Client: My target is a PilZ domain-containing protein from Bacillaceae. The site mixes greasy strand residues with threonines and positively charged side chains. How can a small binder cover the greasy parts without stranding the polar ones?

The target sequence is: MGDEKNRLMWLGLYRTRHFVVGGMTILQVNGREVATGSTKVYMEELNMEKLRFISRVQIPEDSKVLLGLSFMVADQLLQFKANILGVQANVKKRRYTYLVEFIIENDSDRQSLLTFVNKIQLANKQKKLRSVTQIAVEVE

My 80-residue starting minibinder is: QINFSDIFNELAKSPEFMKLLTQFAEDEDEEARKKLKSMVKKAIQEQGGLSEDEQESLIEFIIFLFAGFFAEEEDEEEEQ

Backbone model:
């Protein structure tokens, strides 16, 4: 009942037809601040609350992490903190698909995300998404 | 704050560490994992201020992070 993220919500989500490439840093592990480098992630789907992306990095399931995510879209830097909601391992490809929830700290962050989501929604209604994003294409 | 770069710089001086990390990244070899855990634990202990449970969590995290880097290299070698 409170979990209305089912098929209708996902139908309202806009897949990027090409993965949007971004960066992930890990800001905390089990409440402790850490300093890591950035690793590439590939955005798959999003809405105003959640993001699904692919990483080559396995995060141990019993670790509580705070993620920092960044994407560059049309000269706009999008930066968000996020909590992990779930993970799916693709054993054949050694890929880890994460579902995260955004932590929005201010209205500016919220507006930036809304602008990005709206651009994807508009492009999907008119034509395919090919003119909105540049990404590594999942072949085959 | 725990600086993973300092930990990696120190461990990367050891050819044994790099060999074990490669073996773990390619095969998830359990013996390599055990040896890696021991080496990483010592490096984390030198930073201080962590409980044994916290150390155990960071050891696994560091190892998996590095294994992810090697998997990214495989992607770059994909043929067209």
């Amino acid at each position: 009942m409170g979990d209305e993220k089912n098929r209708l919500m996902w139908l309202g989500l806009y897949r990027t037809r090409h993965f949007v490439v971004g960066g992930m840093t890990i800001l905390q592990v089990n409440g402790r601040e850490v300093a890591t480098g950035s690793t590439k992630v590939y955005m798959e789907e999003l809405n105003m609350e959640k993001l699904r992306f692919i990483s080559r990095v396995q995060i141990p399931e019993d670790s509580k992490v705070l993620l920092g995510l960044s994407f560059m879209v049309a000269d706009q830097l999008l930066q968000f903190k996020a909590n992990i909601l779930g993970v799916q391992a693709n054993v054949k490809k050694r890929r880890y698909t994460y579902l995260v929830e955004f932590i929005i700290e201010n209205d500016s962050d919220r507006q930036s995300l809304l602008t990005f989501v709206n651009k994807i929604q508009l492009a999907n209604k008119q034509k395919k998404l090919r003119s909105v994003t540049q990404i590594a294409v999942e072949v085959e | 704050q725990i600086n993973f770069s300092d930990i990696f710089n120190e461990l990367a001086k050891s050819p044994e560490f790099m060999k074990l990390l490669t073996q773990f990244a390619e095969d998830e070899d359990e013996e390599a994992r055990k040896k890696l855990k021991s080496m990483v634990k010592k490096a984390i202990q030198e930073q201080g201020g962590l409980s044994e449970d916290e150390q155990e969590s960071l050891i696994e995290f560091i190892i998996f992070l590095f294994a992810g880097f090697f998997a990214e290299e495989e992607d770059e070698e994909e043929e067209q």

Consultant: We can weigh each change against the incumbent, the best design so far. Every structure and shift in binding here is computed, not measured.

Client: What does L50F+E54Q+F69Y do in the first round?

Consultant: It is predicted to diminish binding. Binder loop position 50 loses its hold on target R32, and the neighbouring salt bridge from E54 becomes a hydrogen bond. Y69 gains a hydrogen bond to the backbone of target G37, but that apparently cannot compensate.

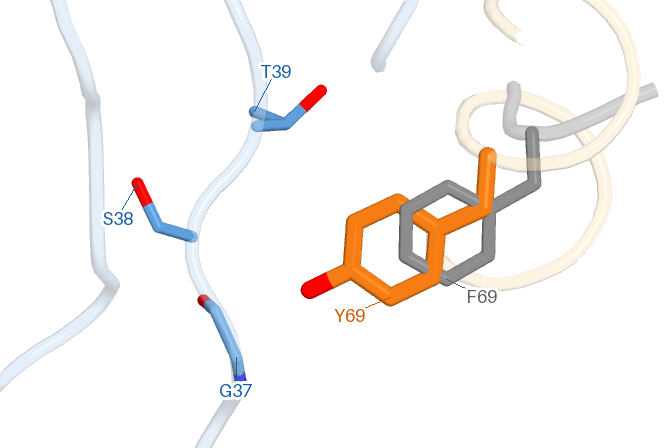
F69Y near target G37, S38 and T39, with the old side chain gray, the new one orange and target residues blue. Only one of the repeated predictions is pictured each time, with dashes for its possible hydrogen bonds; some don't hold up in repeat predictions, and the text doesn't count them.

Client: How about F61L+A71L+D75G, all in binder helix 4?

Consultant: This too is predicted to diminish binding. L61 trades target V65 for V29, L71 moves from target R56 to R94, and glycine removes the D75 salt bridge with R56. Losing that charge pair could matter, though no change is isolated.

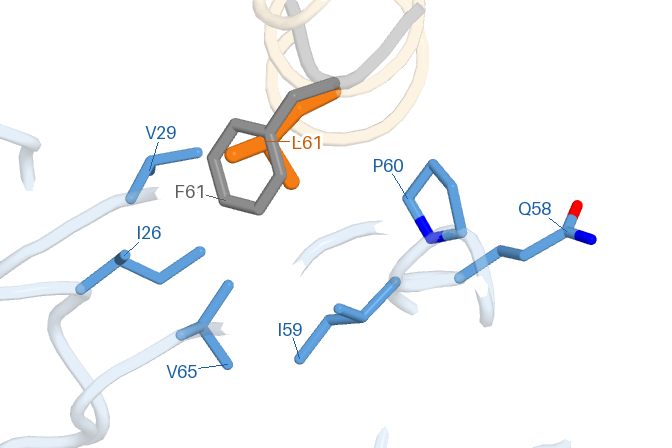
F61L among target I26, V29, I59, P60 and V65.

Client: And G68Q, in the same helix?

Consultant: The prediction is diminished binding. The glycine only grazes target R56 and V57, and with glutamine the complex cannot be placed reliably. There may be no room for a side chain.

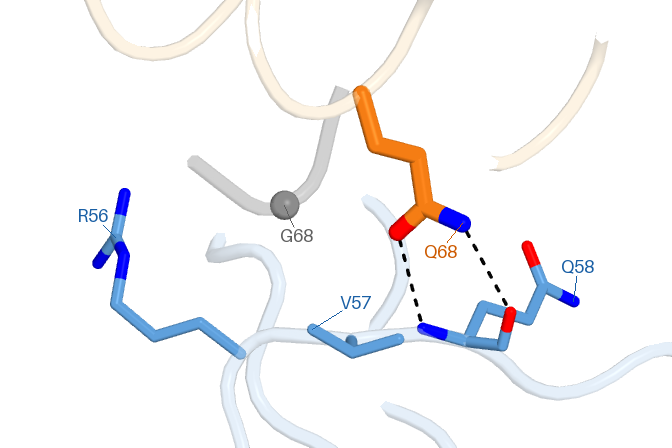
G68Q beside target R56, V57 and Q58.

Client: What about E72Y?

Consultant: It is predicted to diminish binding sharply. Binder E72 hydrogen-bonds to target T39 and rests against R56. The tyrosine variant has no trustworthy arrangement, so I can only infer that a bulky ring fits this polar spot poorly.

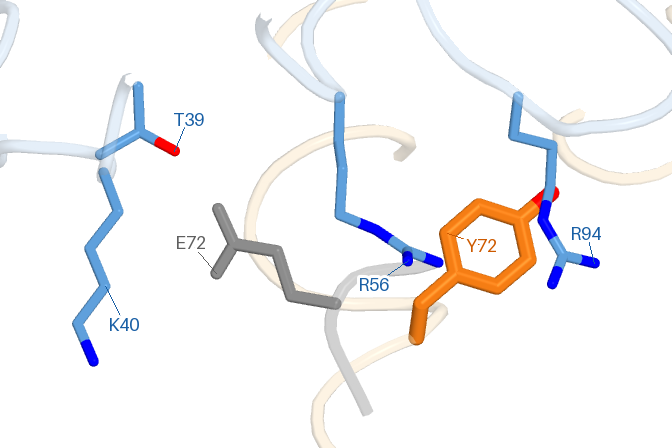
E72Y with target T39, K40, R56 and R94.

Client: What happens with F4I, in binder helix 1?

Consultant: It is predicted to boost binding, and becomes the incumbent. Like phenylalanine, isoleucine lies against target V34 and T36 and keeps a backbone hydrogen bond with A35. The smaller, branched side chain may fit better, but these unchanged contacts do not explain the gain.

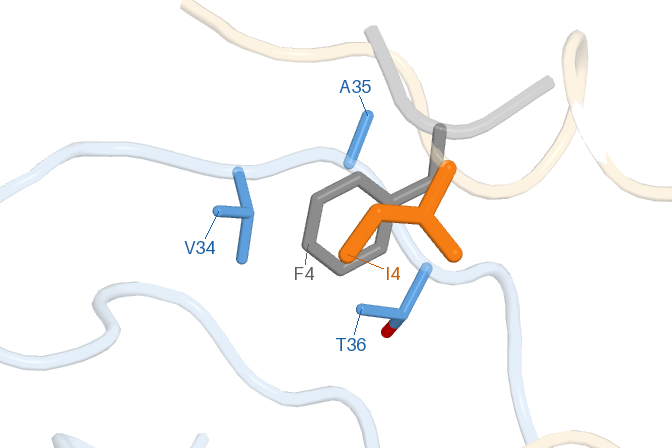
F4I against target V34, A35 and T36.

Client: Now L65M, in helix 4?

Consultant: Expect it to diminish binding. Methionine keeps leucine's contacts with target T36 and V57 and also reaches I26, but binder E28 loses its salt bridge to target R94. That loss, or methionine's flexibility, may outweigh the extra reach.

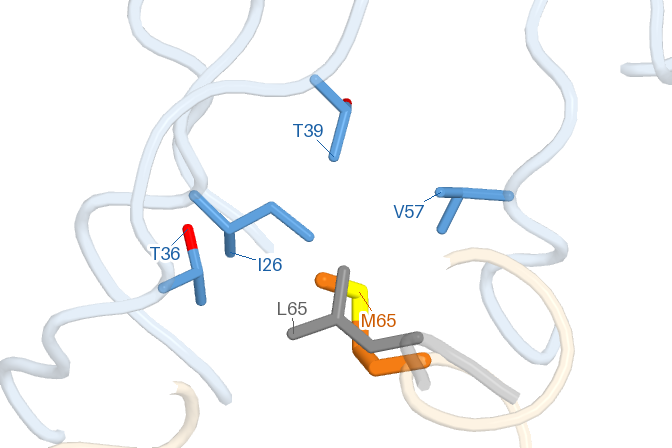
L65M near target I26, T36 and V57.

Client: What of G49E+G68W+F69Q?

Consultant: Together they are predicted to diminish binding greatly. Beforehand, binder loop residue G49 skims target R32, G68 skims R56 and V57, and F69 rests on T39. Afterwards, no dependable placement emerges. Given G68Q, I suspect crowding by tryptophan.

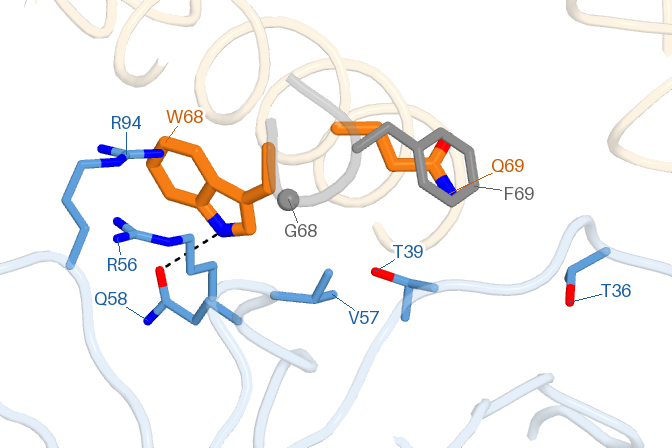
G68W+F69Q near target T36, T39, R56 and V57.

Client: And F24Y+A25I+F64R?

Consultant: This set is also predicted to diminish binding greatly. In binder helix 2, neither Y24 nor I25 stays in touch with target R94, and the E28 salt bridge to it goes. R64 gives up target Q58, keeps P60 and pairs with D62. A new salt bridge does not guarantee a better interface.

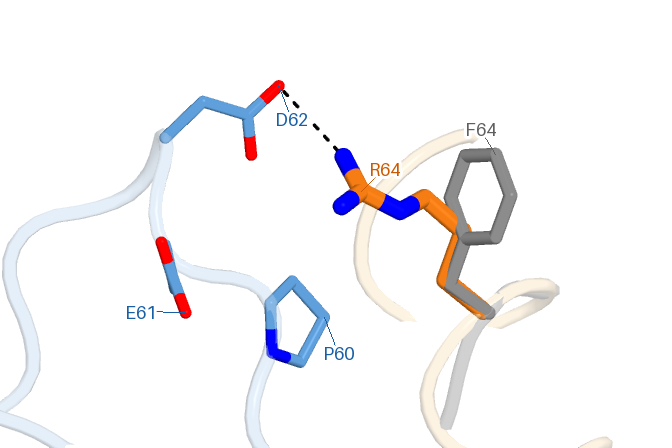
F64R near target P60, E61 and D62, with the old binder laid onto the new pose.

Client: What does F69Q do alone?

Consultant: It is predicted to boost binding substantially, and joins F4I in the incumbent. Phenylalanine merely rests on target T39. Glutamine keeps that contact while hydrogen-bonding to T39 and the backbone of T36, and binder E72 gains a hydrogen bond to target Y42. The amide probably satisfies polar groups that the ring cannot. This points to the glycine replacements as the trouble in G49E+G68W+F69Q.

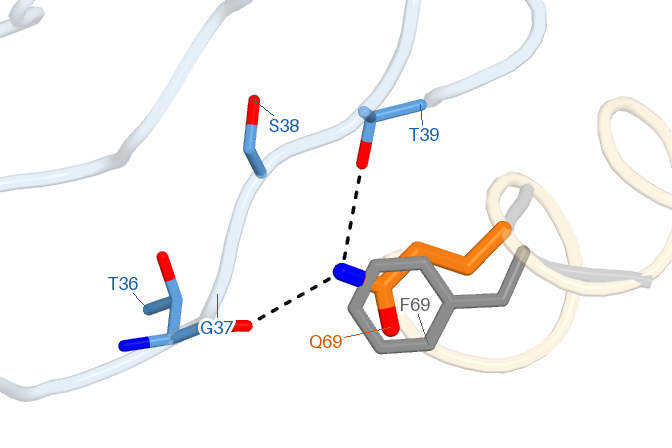
F69Q beside target T36, G37, S38 and T39.

Client: How does Q1K fare, at the binder's tip?

Consultant: Predicted binding is essentially unchanged, so the incumbent stays. Lysine keeps the contacts with target E33 and V34 and adds A35, but forms no salt bridge with E33.

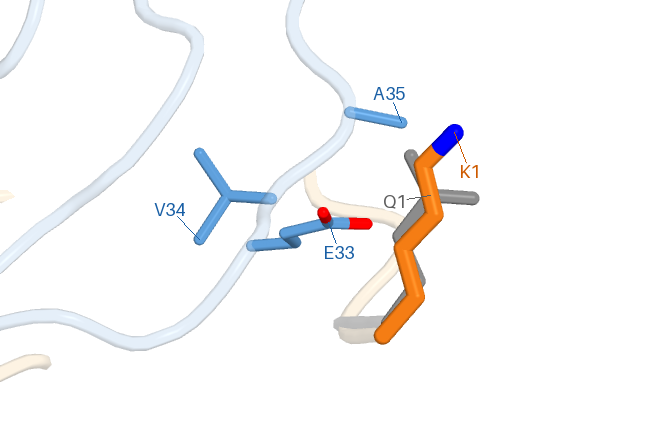
Q1K along target E33, V34 and A35.

Client: What about A25L+F61L+F64D?

Consultant: The combination is predicted to diminish binding severely. L25 touches target R94 but loses alanine's backbone hydrogen bond to it, and the E28 salt bridge disappears. L61 keeps target I26 but loses V29, while D64 keeps Q58 but loses P60. Removing both rings probably leaves this greasy patch poorly covered.

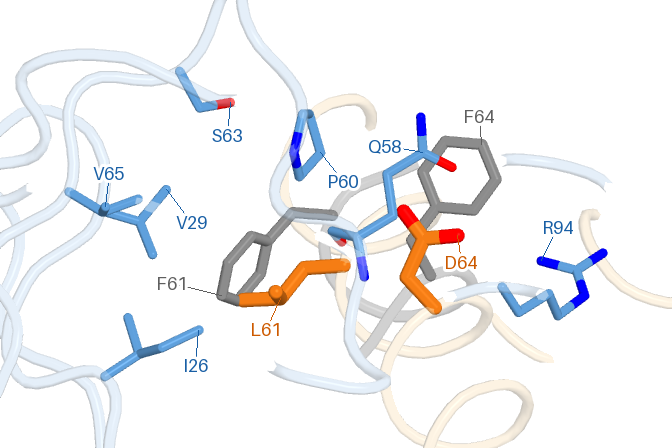
F61L+F64D near target I26, V29, Q58 and P60.

Client: And A71F?

Consultant: By prediction, it diminishes binding. The ring extends alanine's contact with target R56 to include R94, yet binder Q69 loses its hydrogen bonds and E28 its salt bridge. So much bulk may unsettle the nearby polar network.

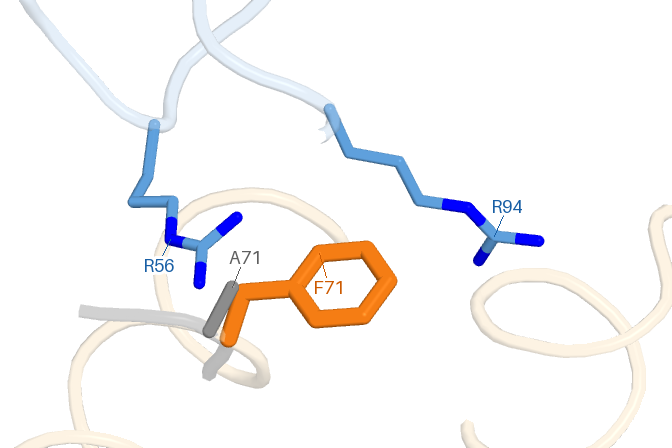
A71F with target R56 and R94.

Client: What follows from F24E, in helix 2?

Consultant: It is predicted to diminish binding markedly. Binder F24 hydrogen-bonds to target R94 through its backbone, and the glutamate variant yields no credible complex. An acid near arginine sounds attractive, but the ring may support the binder's own fold.

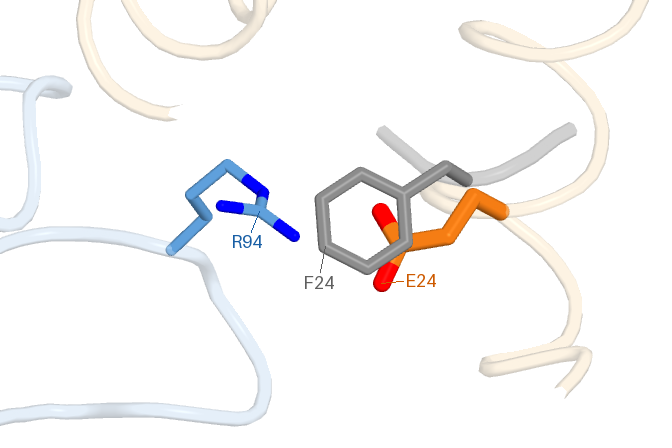
F24E near target R94, with the variant laid onto the earlier design's pose.

Client: How about A71L+E72Q+E76D, in helix 4?

Consultant: This round is predicted to boost binding, and all three changes enter the incumbent. L71 still touches target R56, Q72 keeps the hydrogen bond to target Y42, and D76 preserves the salt bridge with target K40. The contacts shift too little to explain the gain. A71L also appears in an earlier losing set, so it earns no individual credit.

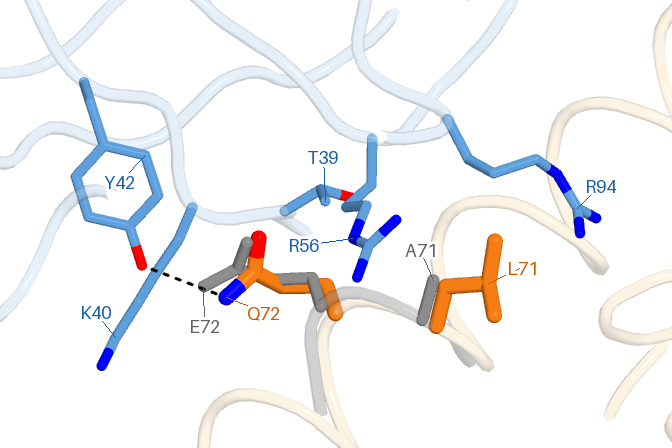
E72Q+A71L near target T39, K40, Y42 and R56.

Client: What does S57K do, in that helix?

Consultant: It leaves predicted binding about level, and is not kept. Serine only brushes target N30 and S63, and lysine brushes just N30, suggesting a peripheral position.

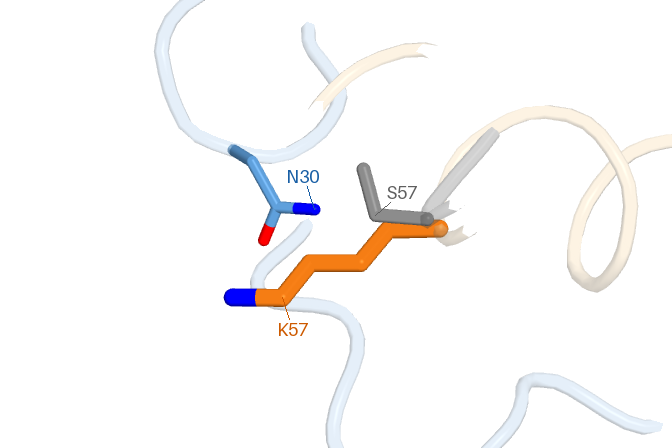
S57K beside target N30.

Client: And Q1S+I2L+F64K?

Consultant: These are predicted to diminish binding steeply. S1 loses target V34. L2 retains its backbone hydrogen bonds with target E33 and A35 but stops touching R32 and V34. K64 leaves target Q58 for P60 and a salt bridge with D62. Looser packing along the strand may contribute, as may losing the F64 ring.

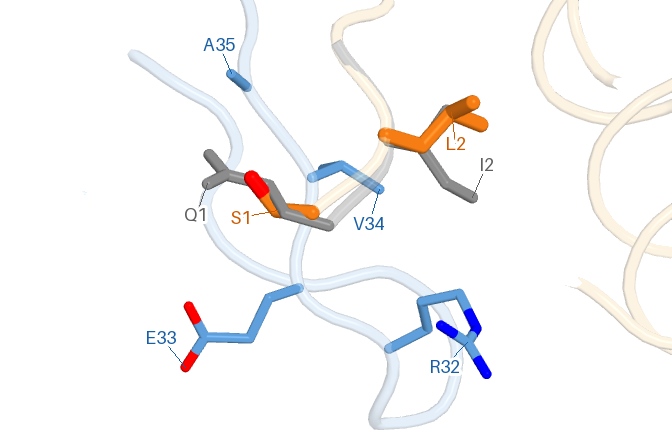
I2L+Q1S along target R32, E33, V34 and A35.

Client: Which design comes out best overall?

Consultant: The one carrying F4I+F69Q+A71L+E72Q+E76D. It is predicted to bind far better than the start, with a confidently modelled interface.

Its sequence is: QINISDIFNELAKSPEFMKLLTQFAEDEDEEARKKLKSMVKKAIQEQGGLSEDEQESLIEFIIFLFAGQFLQEEDDEEEQ

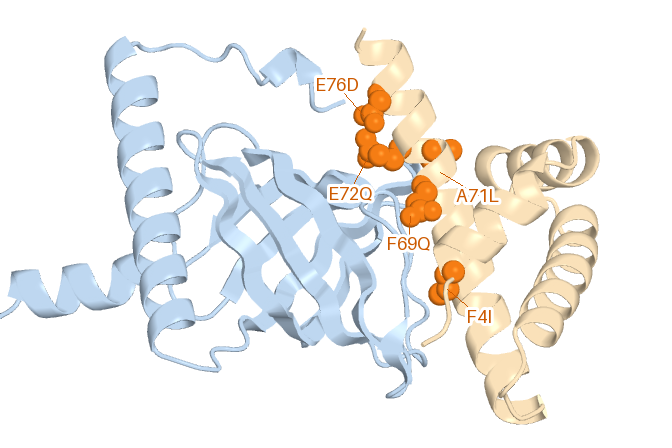
The final complex, with the target pale blue, the binder pale orange and side chains that differ from the start as orange spheres.

Client: So what does this target want from a binder?

Consultant: The predictions favor backbone pairing with target E33 and A35, with branched hydrophobic side chains at binder positions 2 and 4 covering target V34. On helix 4, they favor keeping L58, F61 and L65 over target I26, V29, V57 and V65, and F64 against target Q58.

Further along, the favored chemistry turns polar: glutamine at binder 69 for target T36 and T39, and glutamine or glutamate at 72 for target Y42. The best design keeps acids at binder 28, 54, 75 and 76, facing target R94, R32, R56 with R95, and K40, respectively.

The predictions argue for leaving glycine at binder 68, and against rings at 71 or 72, methionine at 65 and glutamate at 24. Charge at 64 also looks best avoided, although it only ever appears alongside other changes.